# Shaping a nanobody against a PTS EIIA component

Our target is the ascorbate-specific PTS system EIIA component from Bacillota.

Target sequence: MLLDRVTLEDIEVNLKAEDWREAIQMSARLLLERGAIKESYIDGMIQSVENNGPYIVIAKHIALAHTRPEFGVIHGGLTFATLADGVAFGSDMFDPVKLIITLAATDSESHLEVLSELAEVLMDEEKVTRLIEANSSQAFYDELTKEG

Starting nanobody, numbered sequentially: DVQLVESGGGLVQAGGSLRVSCAASGRGSVKPLMGWFRQAPGKEREFVAAILWFNGVAYYADSVKGRFTISRDSAKNTVYLQMNSLKPEDTAVYYCAAQVYLDLAGRGNPDEYDYWGQGTQVTVSS

Predicted complex (target, then binder):
């Protein structure tokens, strides 16, 4: 299971970003720092939102930041970041964004499995609310990995 | 592996309506972008419409805007294309397609889609 492999090092809470570009940059930094992605992957995500609008905002308060691996994925990775003040991405239905999930993949099968597992988690609005409200990486992790 | 199965094609008179469906199955049933293409005899496949799975935002070729509506039912892993005000020039085999890695700029290019259905024939008589 994808979510069984998430660790505290994959989670940041209460980031303070001034705009959506900074929010993407800050939420992807764990993957950048550990060598899972190149800077060009972050630039690619930002450019795609600039060109196509806030399509990565996938549900109320939630963005799923990902793009083609050719933009700079070295190793697969998945991170979660909450935003202290919420950030407008320009989605009339779903703003402000309070949770950014950053996904990098090099393997299509595991990528599709990750998307399916995320879809199941994100359907639970009460769980999402508790994830967004978590005050520490440990609290986020405990909520993410518990049943129910 | 991902499988896409189209259904709902048929014969319809000009001005009529038809809905085609695409059921997605296999490992990793969620696909970030699902699209419809069509191919008339002797022509290249052309983009008709695409939908983002997670948020339901849709994109259309100019030739079908206002007449066709793409939608999805996430519980059934199914994408629909509602085709209204059909014209004889809409006659084609309609193909469902999916991107594994989201490339919204490439939504109109068949080469940017990783999985394809077998197609369903839509025939519009005058």
């Amino acid at each position: 299971m994808l979510l069984d492999r998430v660790t505290l090092e994959d989670i940041e809470v209460n980031l303070k970003a001034e705009d959506w570009r900074e929010a993407i940059q800050m939420s992807a930094r764990l993957l950048l720092e550990r060598g899972a992605i190149k800077e060009s992957y972050i630039d690619g995500m930002i450019q795609s939102v600039e060109n196509n609008g806030p399509y990565i905002v996938i549900a109320k308060h939630i963005a799923l930041a990902h793009t083609r691996p050719e933009f700079g994925v070295i190793h697969g990775g998945l991170t979660f970041a909450t935003l202290a003040d919420g950030v407008a991405f320009g989605s009339d239905m779903f703003d402000p964004v309070k949770l950014i999930i950053t996904l990098a993949a090099t393997d299509s099968e595991s990528h599709l499995e990750v998307l399916s597992e995320l879809a199941e988690v994100l359907m639970d609005e009460e769980k999402v609310t508790r994830l967004i409200e978590a005050n520490s990486s440990q609290a986020f992790y405990d909520e993410l990995t518990k049943e129910g | 592996d991902v499988q896409l199965v189209e259904s709902g094609g048929g014969l319809v008179q000009a001005g009529g309506s038809l809905r085609v469906s695409c059921a997605a199955s296999g490992r990793g049933s969620v696909k970030p972008l699902m699209g419809w293409f069509r191919q008339a005899p002797g022509k290249e496949r052309e983009f008709v419409a695409a939908i983002l799975w997670f948020n339901g935002v849709a994109y259309y070729a100019d030739s079908v805007k206002g007449r066709f509506t793409i939608s999805r039912d996430s519980a059934k892993n199914t994408v629909y294309l509602q085709m209204n005000s059909l014209k004889p020039e809409d006659t084609a085999v309609y193909y469902c397609a999916a991107q594994v890695y989201l490339d919204l700029a490439g939504r109109g290019n068949p080469d940017e889609y990783d999985y394809w259905g077998q197609g369903t024939q839509v025939t519009v008589s005058s």

Every structure and binding effect we discuss is computed rather than measured.

## The target's Leu115 helix and its neighbors

We begin in the binder's CDR2 with Phe54 to Tyr. The phenylalanine nestles among the target's Ile58, Leu64, Leu115 and Ala119. For this variant, the predicted strength of binding shrinks dramatically. No reliable binding arrangement emerges, so we have no new contacts to inspect, but a hydroxyl would probably be costly to bury among those nonpolar side chains. The starting nanobody remains our reference, the best design so far, on which each new design is built and against which it is judged.

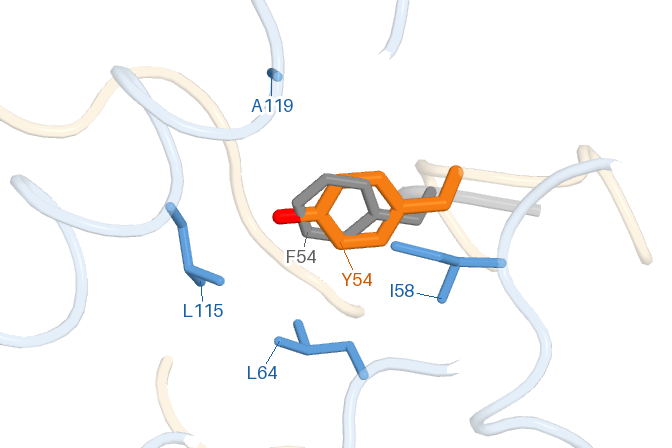
Phe54 to Tyr, with the old side chain in gray, the new one in orange, and the target's Ile58, Leu64, Leu115 and Ala119 in blue. In every panel, a dashed line is a polar contact in that particular model; the text follows the consensus of the predictions, so the two can differ.

Over in CDR1, the binder's Ser29 just grazes the target's Ser116. If we introduce Ser29 to Pro, what we expect to see is steady binding. Proline makes the same glancing contact, while the binder's Asp1 comes near the like-charged target Glu109. Position 29 seems to contribute little through its side chain, and we keep serine.

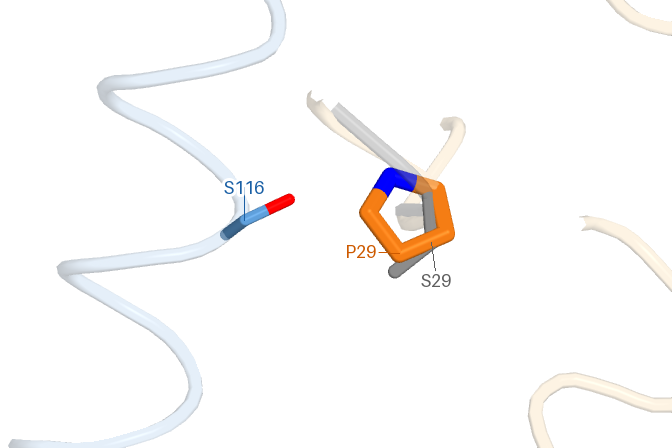
Ser29 to Pro, shown with the target's Ser116.

## Along CDR3

Now take Ala105 to Gly in the binder's CDR3, where alanine only brushes the target's Asn52. This variant's predicted affinity for the target increases. Glycine still only brushes Asn52, and the binder's Tyr101 stops leaning on target Arg68, so the contacts don't explain the gain. Perhaps glycine lets the loop adopt a more comfortable backbone shape. This design becomes the reference.

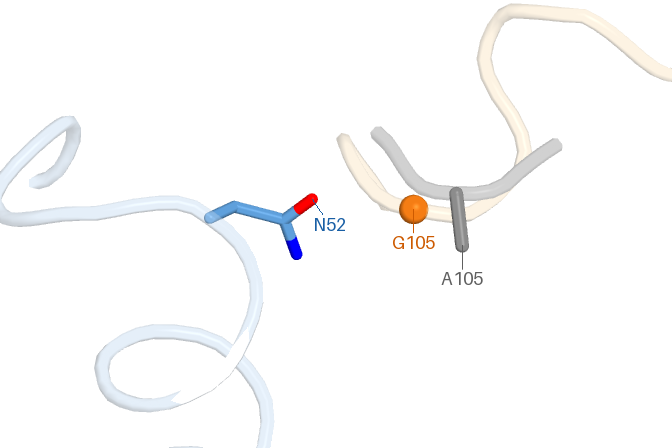
Ala105 to Gly, shown with the target's Asn52.

The binder's Val100 rests against the target's Ser108 and Leu112, and its backbone hydrogen-bonds to His111. If the binder takes on Val100 to Asp, its engagement with the target is predicted to be preserved. Aspartate keeps only the Ser108 contact, and the nanobody shifts. Its Asn55 and Tyr59 gain hydrogen bonds to the target backbone at Ile58 and Tyr55, and its Val30 trades target Ser116 for Leu112. Meanwhile, its Leu52 and Phe54 let go of target Tyr55 and Leu64, respectively. Gains and losses plausibly cancel, and the reference keeps valine.

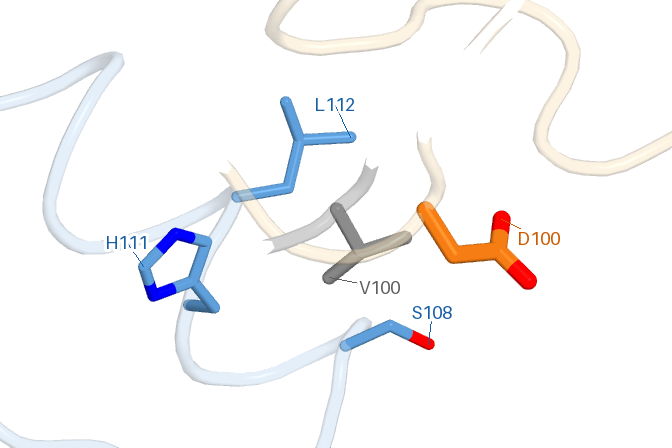
Val100 to Asp, shown with the target's Ser108, His111 and Leu112.

Two residues along, we have Leu102 to Asn. This leucine lies against the target's Tyr55 and His66. The short version: worse predicted binding. Asparagine holds on to Tyr55 but loses His66. Other contacts rearrange too: the binder's Tyr101, for example, regains target Arg68, while its Phe54 loses target Leu64. A polar amide is probably a poor substitute for leucine against these rings, so leucine stays.

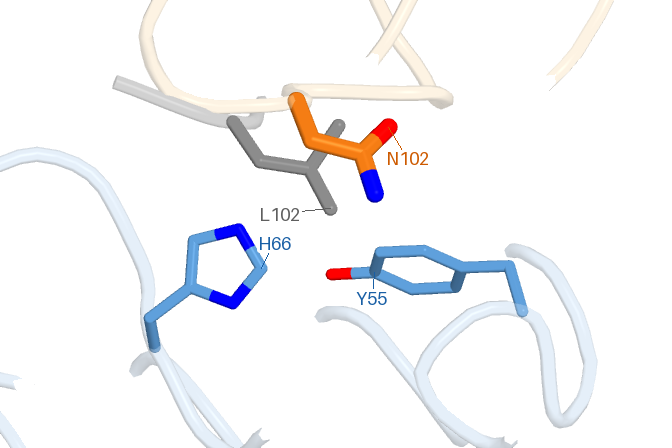
Leu102 to Asn, shown with the target's Tyr55 and His66.

## The helices bearing the target's Ser116 and Asn52

Back in CDR1, consider Val30 to His. The valine touches the target's Leu115 and Ser116, and its backbone hydrogen-bonds to that serine. For this variant, the computed strength of binding shrinks sharply. Histidine still touches Ser116, but both the hydrogen bond and the Leu115 contact disappear. The larger, more polar ring likely cannot sit as snugly against the helix. We keep valine.

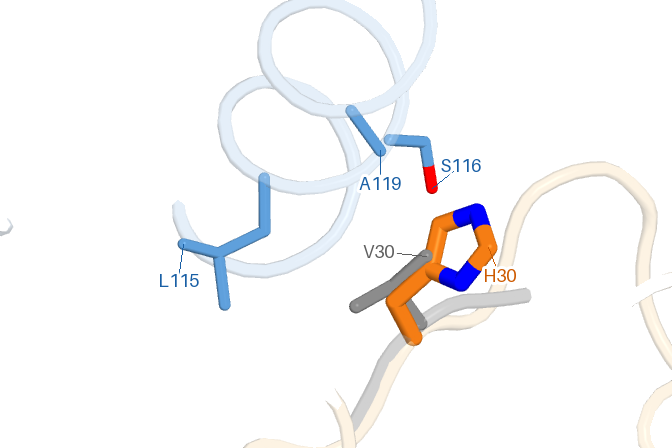
Val30 to His, shown with the target's Leu115, Ser116 and Ala119.

In CDR3, the binder's Leu104 sits against the target's Asn52 and Tyr55. If we introduce Leu104 to Ile, what we expect to see is tighter binding. Isoleucine has the same partners, so the contacts alone give no explanation. Moving the branch closer to the backbone may improve the fit or steady the loop. Ile104 joins Gly105 in the reference.

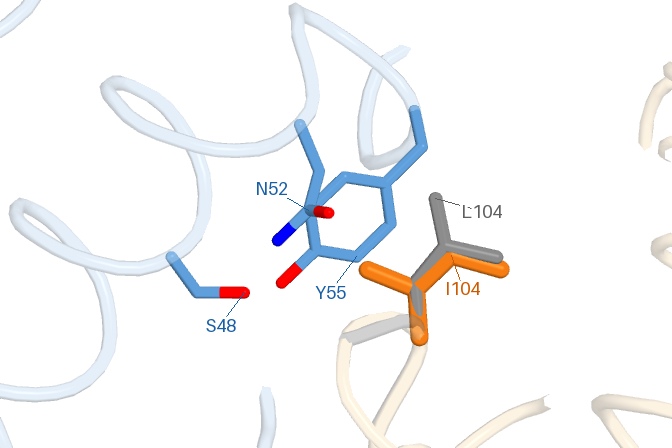
Leu104 to Ile, shown with the target's Ser48, Asn52 and Tyr55.

We return to CDR2 for Phe54 to Pro. In the reference, the ring still meets the target's Ile58, Leu64, Leu115 and Ala119. This variant's modelled affinity decreases steeply. Proline reaches only Ile58, presumably leaving much of the hydrophobic pocket empty, and it may also constrain the loop. Taken with the tyrosine result, this suggests that the pocket favors something both large and nonpolar. Phenylalanine stays.

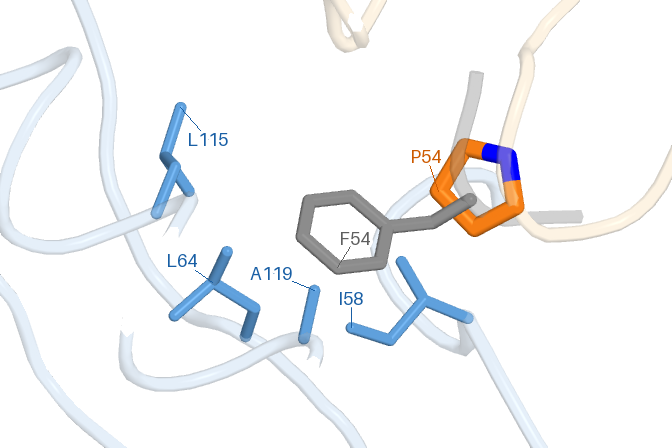
Phe54 to Pro, shown with the target's Ile58, Leu64, Leu115 and Ala119.

## CDR3, from the target's Ser108 to its Tyr55

At the end of CDR3, the binder's Tyr115 makes only faint contact with the target's Ser108. If the binder takes on Tyr115 to Trp, its engagement is expected to be preserved. Tryptophan finds no consistent partner on the target, although the binder's Glu112 now presses against target Arg68. The position is probably too peripheral for a bigger ring to matter, and we leave it as tyrosine.

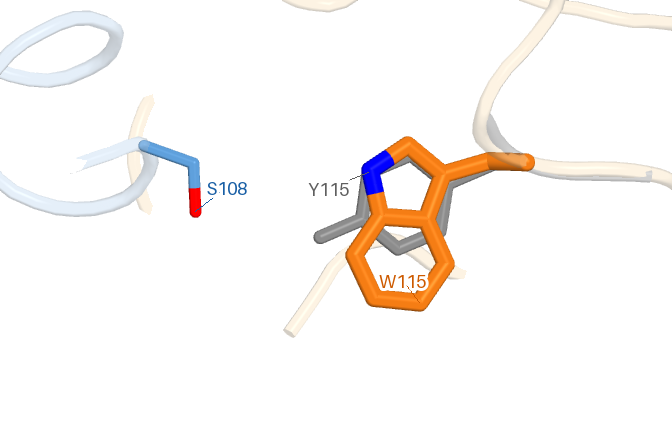
Tyr115 to Trp, shown with the target's Ser108.

Next comes Ile104 to Pro, replacing the binder residue that lies on the target's Asn52 and Tyr55. The short version: binding is predicted to be worse. Proline touches both of those residues, so the cause isn't evident from the contacts. Its ring restricts the backbone and offers less nonpolar surface, and either could matter. We stay with isoleucine.

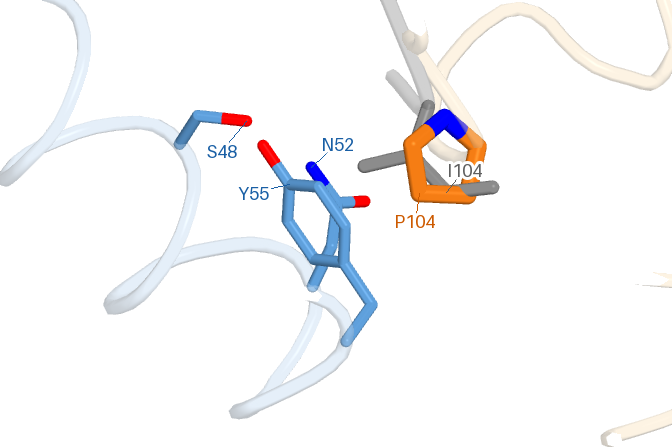
Ile104 to Pro, shown with the target's Ser48, Asn52 and Tyr55.

What about Leu102 to Phe? In the current reference, this binder leucine contacts the target's Tyr55 and His66, with a backbone hydrogen bond to Thr67. For this variant, the predicted strength of binding shrinks. Phenylalanine keeps Tyr55 and His66 and extends to target Ile58 and Leu64, but the Thr67 bond is gone. The binder's Phe54 also loses Leu64, its Asn55 loses a hydrogen bond to the target's Tyr55 backbone, and its Asp103 no longer nestles against target Arg68. The ring may be gaining contacts at its neighbors' expense. Leucine remains.

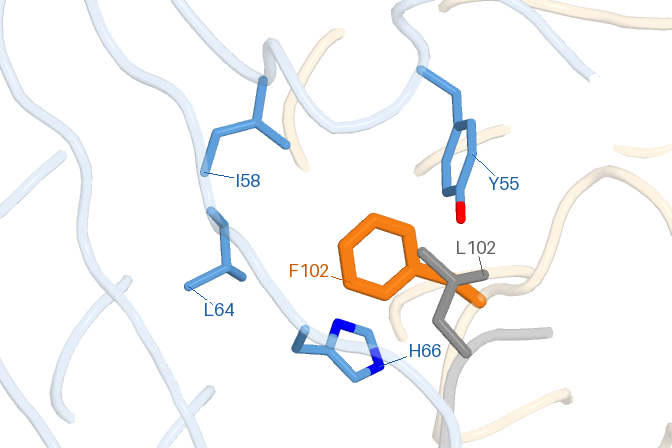
Leu102 to Phe, shown with the target's Tyr55, Ile58, Leu64 and His66.

Now start from that same leucine, with the same partners. If we introduce Leu102 to Ser, what we expect to see is much looser binding. Serine hardly reaches the target's Tyr55 and His66, and the bond to Thr67 is lost. Having seen a polar, a larger and a smaller replacement, we can infer that this site prefers a medium-sized hydrophobic side chain. The reference is unchanged.

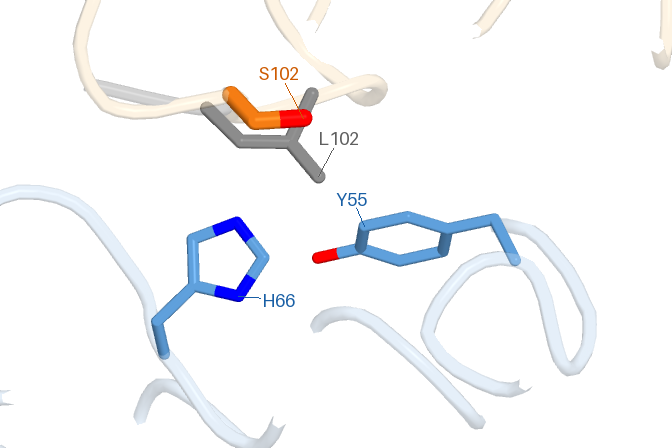
Leu102 to Ser, shown with the target's Tyr55 and His66.

Next door on the binder, we have Tyr101 to Asn. The tyrosine is surrounded by the target's Arg68, Pro69, Ala105, Ser108 and His111, and it hydrogen-bonds to the target backbone at Asp107 and Ser108. This variant's computed affinity decreases greatly. Asparagine retains only His111, and the binder's Val30 and Phe54 lose touch with target Ser116 and Leu64, respectively. Asparagine is probably too short to fill the space or reach those backbone groups, so we keep tyrosine.

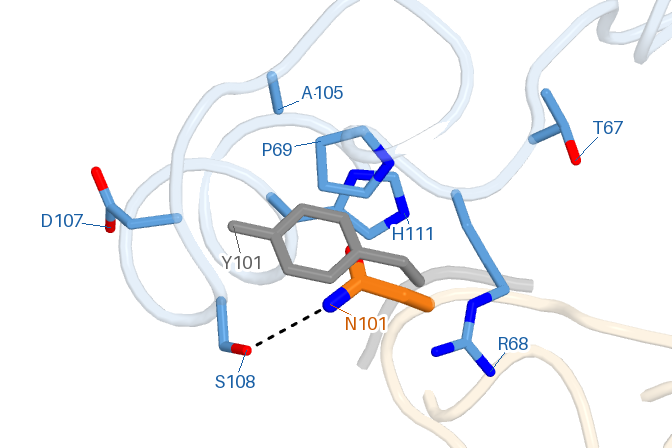
Tyr101 to Asn, shown with the target's Thr67, Arg68, Pro69, Ala105, Asp107, Ser108 and His111.

Recall that the binder's Ile104 rests on the target's Asn52 and Tyr55. If the binder takes on Ile104 to Gln, its engagement is predicted to be severely impaired. Glutamine leaves both partners for target Arg68. In CDR2, the binder's Asn55 loses its hydrogen bonds to the target backbone at Tyr55 and Val57, bonding at Ile58 instead. A branched nonpolar residue at 104 may help seat both loops around Tyr55, and isoleucine stays.

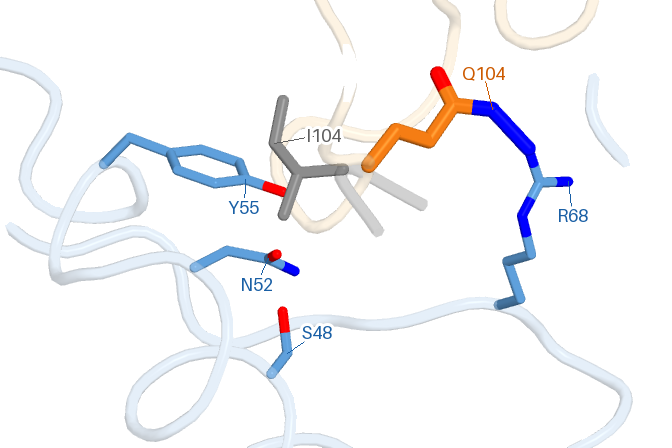
Ile104 to Gln, shown with the target's Ser48, Asn52, Tyr55 and Arg68.

## The rim of the interface

In CDR1, we turn to Arg27 to His. The arginine forms a salt bridge with the target's Glu113. The short version: better predicted binding. Histidine gives up the salt bridge and settles against target Glu109 and Leu112. An exposed salt bridge competes with water and ties down a flexible side chain, so a compact ring on the helix may be the better bargain. His27 enters the reference.

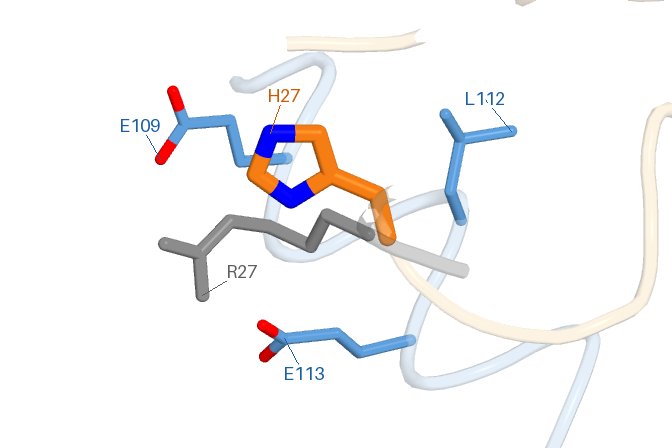
Arg27 to His, shown with the target's Glu109, Leu112 and Glu113.

In CDR3, consider Arg107 to Phe, where the arginine just skims the target's Asn52. For this variant, the modelled strength of binding shrinks. Phenylalanine makes no lasting contact with the target. Losing so faint a contact hardly explains the result, though an exposed hydrophobic ring or the missing charge might. We keep arginine.

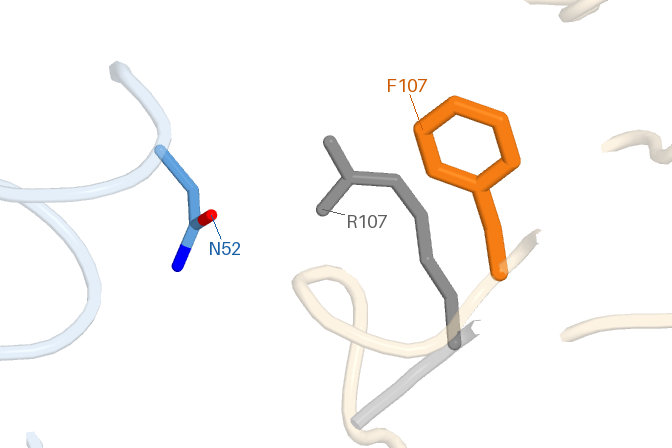
Arg107 to Phe, shown with the target's Asn52.

## The interface as a whole

The best design carries Arg27 to His, Leu104 to Ile and Ala105 to Gly. It is predicted to bind far better than the starting nanobody, and its interface is modelled with confidence.

Final sequence: DVQLVESGGGLVQAGGSLRVSCAASGHGSVKPLMGWFRQAPGKEREFVAAILWFNGVAYYADSVKGRFTISRDSAKNTVYLQMNSLKPEDTAVYYCAAQVYLDIGGRGNPDEYDYWGQGTQVTVSS

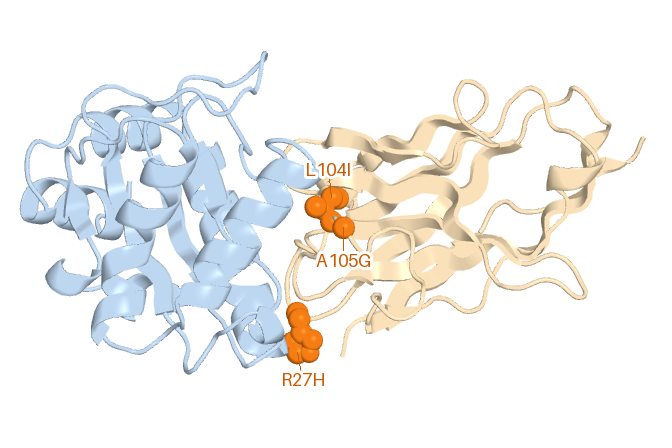
The final complex, with the target in pale blue, the binder in pale orange, and the side chains that differ from the start as orange spheres.

So what does this target want? The predictions favor a closely fitted, largely hydrophobic core. On the binder, that means phenylalanine at 54 for the target's Ile58, Leu64, Leu115 and Ala119 pocket, and tyrosine at 101 for broad contact and hydrogen bonds to the target backbone. It also means compact valine at 30 against the helix, with leucine at 102 and isoleucine at 104 on the target's Tyr55.

Around that core, the predictions favor histidine at binder position 27 and glycine at 105. The binder's Asn55 hydrogen bonds and its salt bridges from Asp103 and Glu112 to target Arg68 remain in the best design, though no mutation tests them directly. Binder positions 29, 100 and 115 each tolerate the replacement tried, without benefit.

The predictions argue against a hydroxyl or proline at 54, a short amide at 101, a bulky polar ring at 30, polar or oversized side chains at 102, proline or glutamine at 104, and phenylalanine at 107. Above all, they favor side chains that fill their own site without displacing their neighbors.